# Mutations in a nanobody against a DUF2480 family protein

Target, a DUF2480 family protein from Bacteroidota: MFINKVENTGILALDLIDFKSNLAIQSFDIKTLLYREAIVKEKEFREALTAVDWSAFRNQAVAINCSVDAIIPPWVYMTLAEKLHPVAAYYDFKTVEALEIDLWIQALQAMDLSHFQQQKVVIRARPNIPASLYMLATERLIPIVQTLMYGEVGMAKVIFKKGKV

Starting nanobody, numbered sequentially along the chain: QVQLQESGGGLVQAGGSLRLSCAASGTGSYIIHAGWYRQAPGKEREFVATIFNRDSTGYADSVKGRFTISRDNAKNTVYLQMNSLKPEDTAVYYCAVHTLKRRRSSATKQYWGQGTQVTVSS

The two are predicted to dock like this:
Amino acid sequence: MFINKVENTGILALDLIDFKSNLAIQSFDIKTLLYREAIVKEKEFREALTAVDWSAFRNQAVAINCSVDAIIPPWVYMTLAEKLHPVAAYYDFKTVEALEIDLWIQALQAMDLSHFQQQKVVIRARPNIPASLYMLATERLIPIVQTLMYGEVGMAKVIFKKGKV
Amino acid sequence: QVQLQESGGGLVQAGGSLRLSCAASGTGSYIIHAGWYRQAPGKEREFVATIFNRDSTGYADSVKGRFTISRDNAKNTVYLQMNSLKPEDTAVYYCAVHTLKRRRSSATKQYWGQGTQVTVSS
Repeated sequence: MFINKVENTGILALDLIDFKSNLAIQSFDIKTLLYREAIVKEKEFREALTAVDWSAFRNQAVAINCSVDAIIPPWVYMTLAEKLHPVAAYYDFKTVEALEIDLWIQALQAMDLSHFQQQKVVIRARPNIPASLYMLATERLIPIVQTLMYGEVGMAKVIFKKGKV
Repeated sequence: QVQLQESGGGLVQAGGSLRLSCAASGTGSYIIHAGWYRQAPGKEREFVATIFNRDSTGYADSVKGRFTISRDNAKNTVYLQMNSLKPEDTAVYYCAVHTLKRRRSSATKQYWGQGTQVTVSS
């Protein structure tokens, strides 16, 4: 499937950067909907919702957060989800960084790994790859590969080898 | 509900070119992974090409150098440019996509197009 063969070694490379999303991520701060940036007042909150240009989030990921120490009743989150549902590609209450990891995980989950069946596979060393991506790749690959490695061909650390205890 | 609209098939002479398109629409239709598969009469469906985020691609050996998969994220559309077509490329071509789940999940959903006929005459 998506295969980077390393010259005549019989080793396939998997580069986790290839699963990083191109989807734009927007931050949405609940503070902007609060009375005096501190309090949920239902009438004022619902009026503020009508003033938001929700179409600006079309086909984007939205990281919802609250930058002030306010008590946010749960129905507020339900209301935001109701507004974002028809337009946003993705949304959740979390930091931008955490939401990007979600998108990266989904891309790796969607990959058809069947072409790695019984193959020797190296996961390439890269800076700034979230740790959970290495863990997910390992979880998905060790049931199907002959050998799983980390690093570069010729300098790779063996992580798993089929048939060894 | 996600809907896939495939287009671009038809009859072409050997050596010719066709471009297949697969457009996804509807709520939750953002494409994270897509591929093209084909099925000739009396044969099993076979892999043709795939594309992931950041335009990382993969091809079956039988089409490498002749076919190019690409995507347009603004249009939520995947393309297969088929050049130097051979009679052996005659098949029904199917688009398959995985879409982004709207919330965190352990699984994505995969959708298949209805298929488009490509016929290559000698």

All structures and effects on binding were computed, and none has been tested experimentally.

1. R54S/R103S was predicted to be helpful and became the current lead. In CDR2, Arg54 had rested against target Lys20, whereas serine hydrogen-bonded to the backbone of target Asp18, and its own backbone bonded to target Lys20 and Asn22. Closer backbone pairing may have outweighed the loss of CDR3 Arg103's salt bridge to target Asp92.

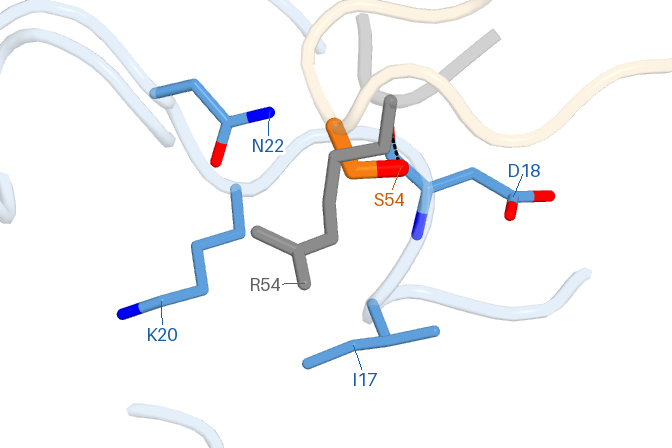
R54S near target Asp18, Lys20 and Asn22, with the old side chain gray, the new orange and the target blue. In every panel, a dashed line is a polar contact in that particular model; the discussion ignores those that don't recur across predictions.

2. Y30G/S54Y/L100F came out far behind in the prediction, with no reliable binding geometry. It removed the CDR1 ring lying against target Leu23 and Ala89, enlarged the hydrogen-bonding Ser54, and replaced a CDR3 leucine nestled among target Ala89, Tyr90, Leu103 and Gln106. Any of these could have been responsible.

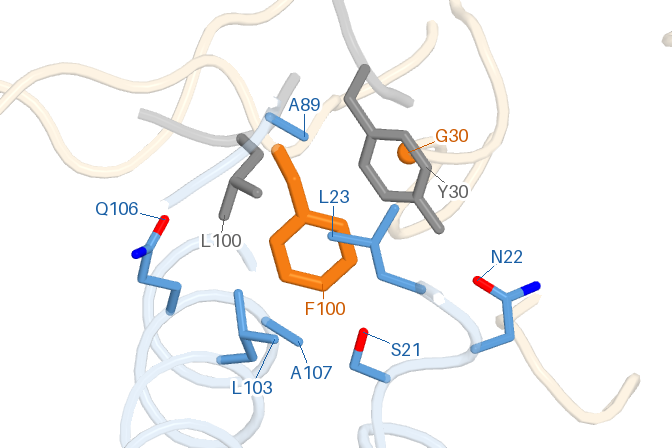
Y30G and L100F near target Leu23, Ala89 and Leu103.

3. K101S/R104L was predicted to be harmless but no improvement, and was not kept. Binder residue 101 still bonded to target Gln106 through its backbone. Replacing binder Arg104 removed both a salt bridge to target Asp102 and a like charge near target Lys94, effects that may have canceled.

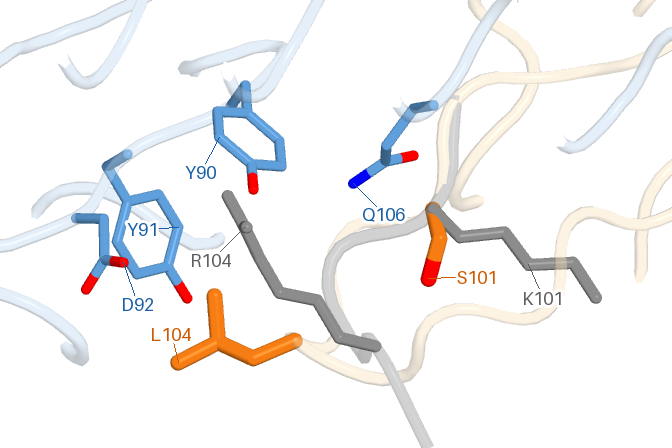
K101S/R104L near target Tyr90 and Gln106, with the earlier binder superimposed on the new pose.

4. With S56G/R104L, predicted affinity fell. Glycine lacked the hydroxyl through which CDR2 Ser56 had bonded to target Asp18, and the leucine only grazed the target. Since R104L had been tolerated in the previous variant, the lost hydroxyl was the likelier cause.

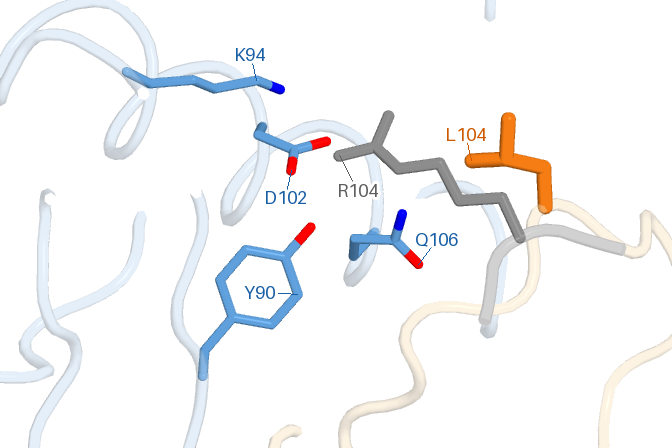
R104L near target Lys94, Asp102 and Gln106.

5. S54D/D55Y ranked far worse and could not be placed reliably on the target. Binder Asp55 had hydrogen-bonded to target Asn22. Swapping it for a bulky ring, while putting a negative charge at position 54 beside target Asp18, plausibly disrupted this polar CDR2 turn.

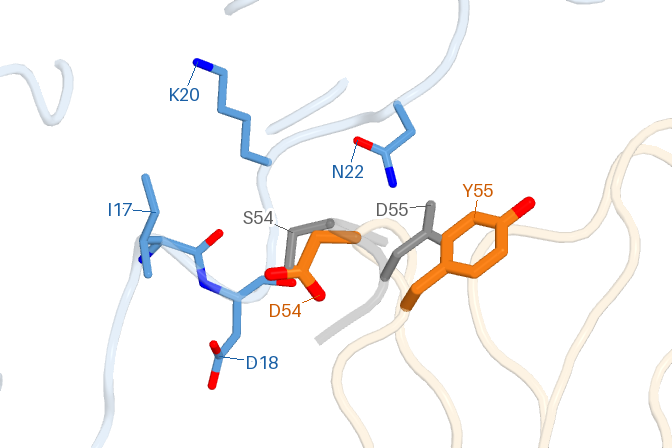
S54D/D55Y near target Asp18, Lys20 and Asn22.

6. D55G/H98A underperformed in silico. Binder Asp55 lost its hydrogen bond to target Asn22, and CDR3 His98 lost its packing and hydrogen bond with target Ala110. The shorter replacements scarcely reached these partners, so either truncation may have mattered.

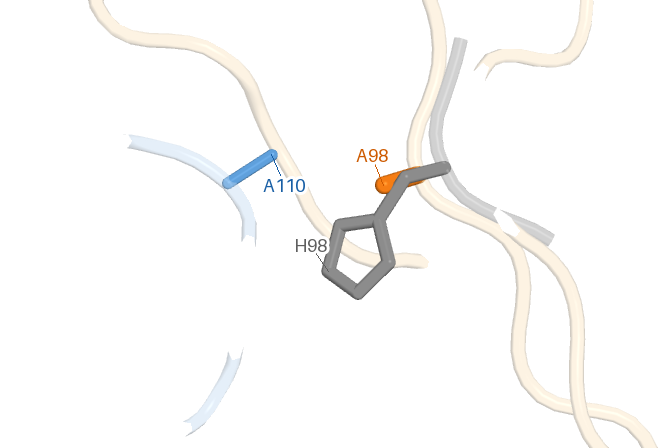
H98A beside target Ala110.

7. Predicted affinity rose with N53D/T108P, which became the current lead. CDR2 Asn53 had bonded to the backbone of target Asp18 and Phe19. Aspartate instead accepted a hydrogen bond from target Ser21, a good partner for a carboxylate, and its backbone bonded to target Asn22. In CDR3, proline shifted contact from target Ala110 to Gln106 while keeping Gln109. The two contributions could not be separated.

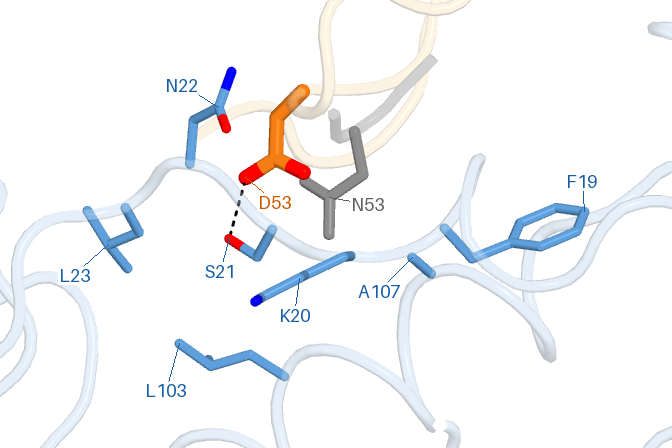
N53D near target Phe19, Ser21 and Asn22.

8. Y30E/I32V/G58P was predicted to be very harmful, and no dependable complex emerged. Glutamate brought charge to the nonpolar target Leu23 and Ala89, valine shortened a CDR1 side chain touching target Gln106 and Ala107, and proline constrained the CDR2 backbone near target Phe2. Each was a plausible liability.

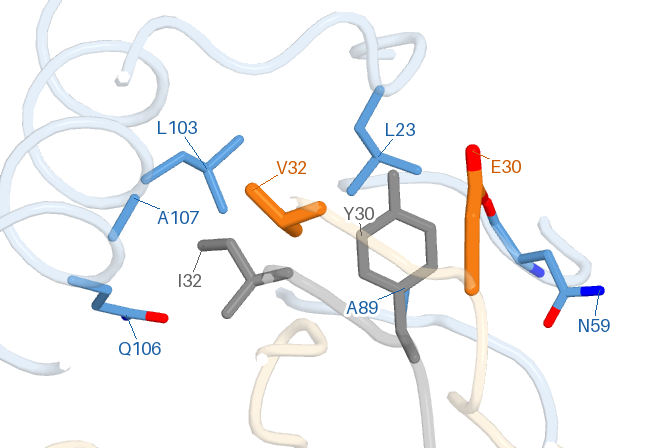
Y30E and I32V near target Leu23, Ala89, Gln106 and Ala107.

9. T57N/L100F ranked worse than the current lead. Binder residue 57 remained marginal to the interface. Phe100 kept target Tyr90, Leu103 and Gln106 but exchanged Ala89 for Leu23, suggesting that a flat ring fitted this hollow less well than leucine.

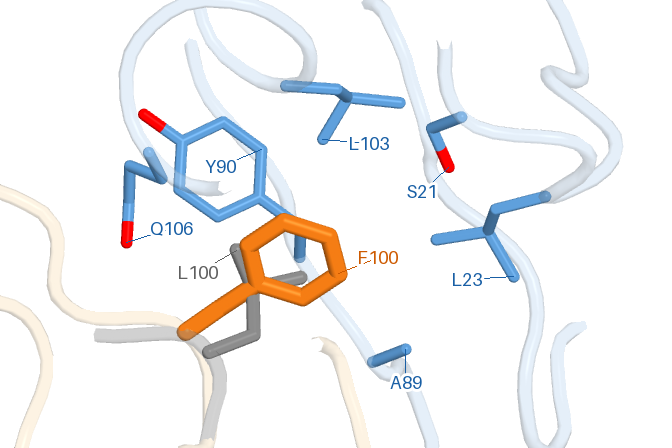
L100F among target Leu23, Ala89, Tyr90 and Leu103.

10. S103G/S106W left predicted affinity about unchanged and was not retained. Neither CDR3 serine had held a lasting contact, and tryptophan merely brushed target Gln106 and Gln109. Its bulk apparently found no pocket to fill.

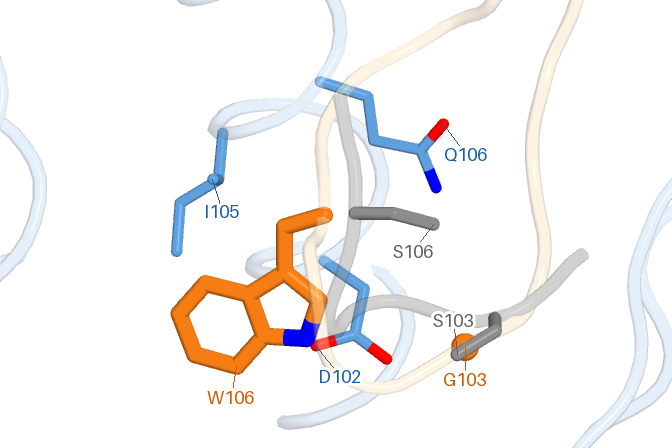
S103G/S106W near target Asp102, Ile105 and Gln106.

11. For S54D/L100D, predicted affinity fell sharply, and the binding mode was uncertain. One carboxylate replaced binder Ser54 beside target Asp18, inviting repulsion. The other replaced binder Leu100 in largely nonpolar surroundings, where shedding water would probably be costly.

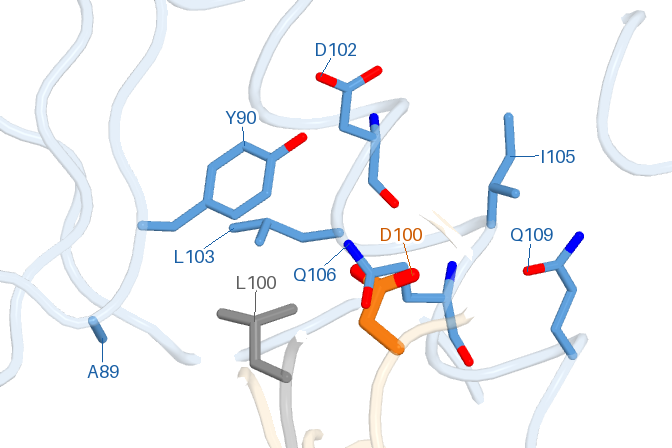
L100D near target Ala89, Tyr90 and Leu103, with the variant superimposed on the earlier pose.

12. H33V/R102G/R104D outperformed the current lead in silico and replaced it. CDR1 Val33 kept target Ala110 and added target Ala107, a nonpolar match. Glycine gave up binder Arg102's hydrogen bonds to target His85 and Ala88. Binder Asp104 traded the salt bridge with target Asp102 for a backbone bond to target Gln106, and binder Ser103 settled against target Tyr91 and Asp92. CDR3 may have fitted better without its long arginines, though no mutation was tested alone.

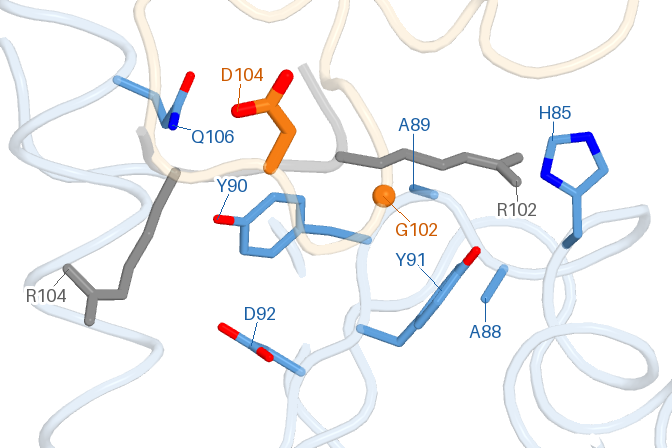
R102G/R104D near target His85, Tyr90, Tyr91 and Gln106.

13. S54T/L100I ranked far worse. Thr54 kept the bond to the backbone of target Asp18 but lost that to Asn22, and binder Ser56 also released target Asp18. Ile100 no longer reached target Ala89 or Leu103. Both mutations introduced branching next to the backbone, which these sites may accommodate poorly.

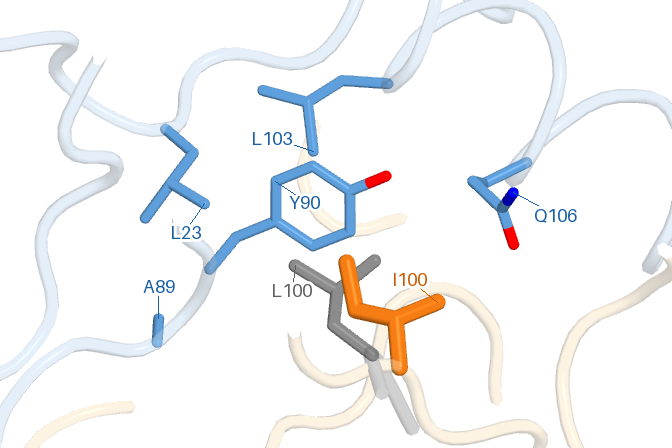
L100I among target Ala89, Tyr90, Leu103 and Gln106.

14. S54K/Y59L came out behind in the prediction. Lysine lay along target Asp18, Lys20 and Asn22 without serine's hydrogen bonds. CDR2 residue 59 hardly met target Met1 before or after, pointing to position 54 as the likelier cause.

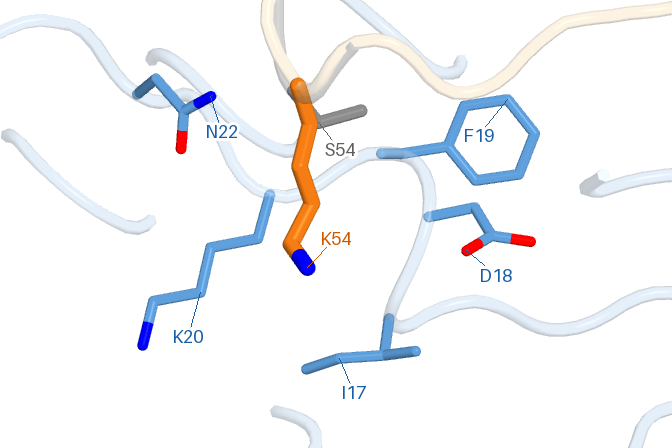
S54K near target Asp18, Lys20 and Asn22.

15. Y30F/S54A, which removed two hydroxyls, underperformed badly in silico. Phe30 preserved the contacts with target Leu23 and Ala89 and added Asn59. Ala54, however, lost its hold on the target, and neighboring CDR2 hydrogen bonds disappeared. This suggested that small size alone was insufficient at position 54.

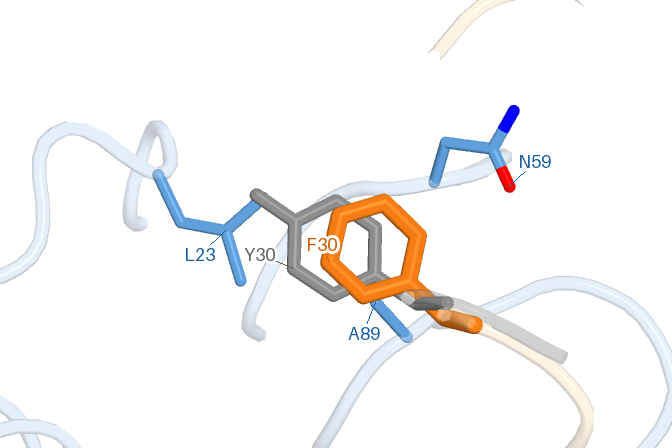
Y30F near target Leu23, Asn59 and Ala89.

16. G102L/P108H was predicted to be harmful. Leu102 gained contact with target Tyr90 and Tyr91, while His108 met target Gln109 and Ala110 in place of Gln106. Binder Ser103 lost target Tyr91 and Asp92, and binder Leu100 lost target Ala89, so the added bulk may have displaced CDR3.

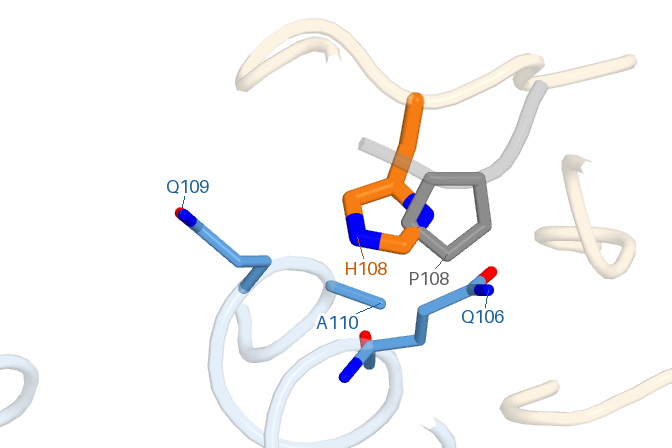
P108H near target Gln106, Gln109 and Ala110.

17. Predicted affinity declined with Y30R/S56H/L100M. Arg30 lost target Leu23, His56 touched target Asp18 without hydrogen-bonding to it, and Met100 gained target Leu23 but gave up Ala89 and Gln106. The cost could have been shared among all three.

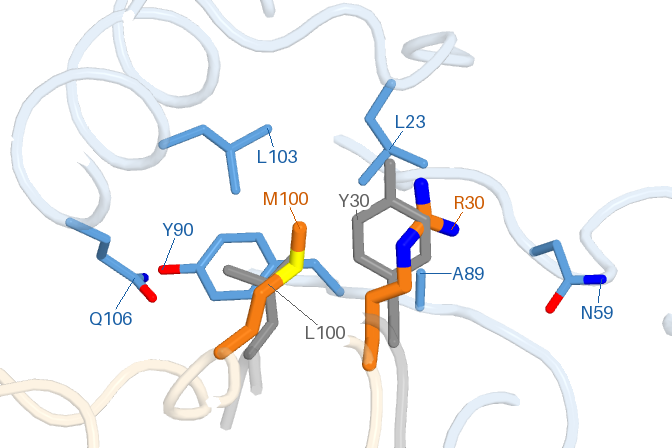
Y30R and L100M near target Leu23, Ala89 and Tyr90.

18. G58F/P108T came out ahead in the prediction and became the current lead. Where CDR2 Gly58 had offered almost no contact, phenylalanine lay against target Phe2, Ile3, Asp18 and Met111, covering a largely hydrophobic patch. The restored Thr108 hydrogen-bonded to target Gln106. The ring seemed the likelier source of the gain, but was not tested alone.

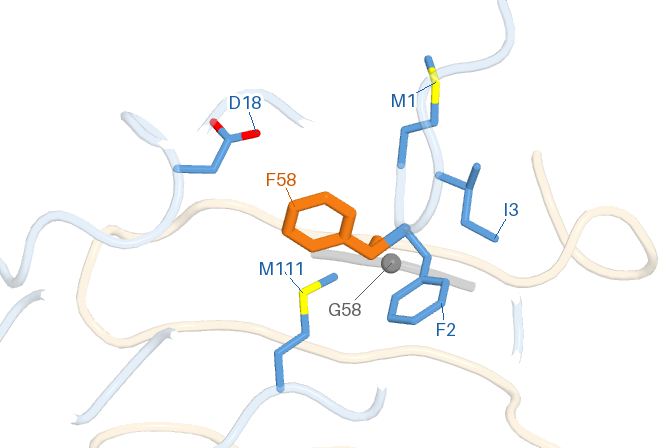
G58F among target Phe2, Ile3, Asp18 and Met111.

This last variant was the best overall and ranked far better than the starting nanobody, with a confidently modeled interface. It carried H33V/N53D/R54S/G58F/R102G/R103S/R104D.

Final sequence: QVQLQESGGGLVQAGGSLRLSCAASGTGSYIIVAGWYRQAPGKEREFVATIFDSDSTFYADSVKGRFTISRDNAKNTVYLQMNSLKPEDTAVYYCAVHTLKGSDSSATKQYWGQGTQVTVSS

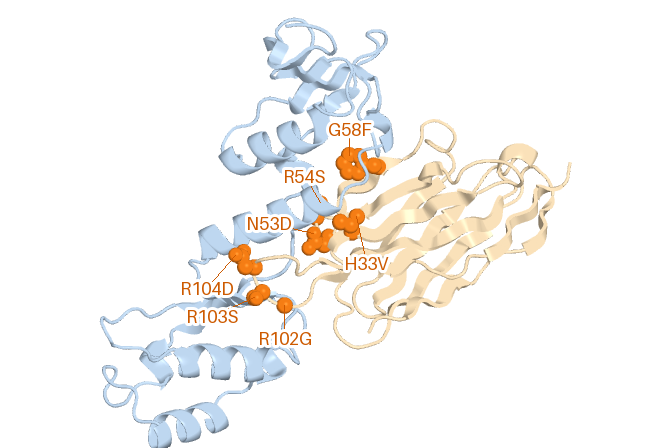
The final complex, with the target pale blue, the binder pale orange and side chains differing from the start as orange spheres.

Although mutations were always combined, the predictions favored a consistent pattern. Target residues 18 to 22 suited short polar CDR2 side chains: Asp53 for target Ser21, and Ser54 and Ser56 for target Asp18. Every variant replacing either serine ranked worse.

The nonpolar surfaces favored binder Phe58 over target Phe2, Ile3 and Met111, Phe52 against target Phe19 and Met111, Val33 beside target Ala110, and Tyr30 on target Leu23 and Ala89. Leu100 belonged in the hollow by target Tyr90, since every variant replacing it or Tyr30 fell behind. In the final model, binder Lys101 and Gly102 paired through their backbones with target Ala89 and Tyr91, while Thr108 bonded to target Gln106.

The predictions argued against charge at binder positions 30, 54 and 100, extra bulk or branching at 54, and large side chains at 102 and 108. They favored close backbone pairing and well-fitted hydrophobic groups over the starting design's arginine contacts.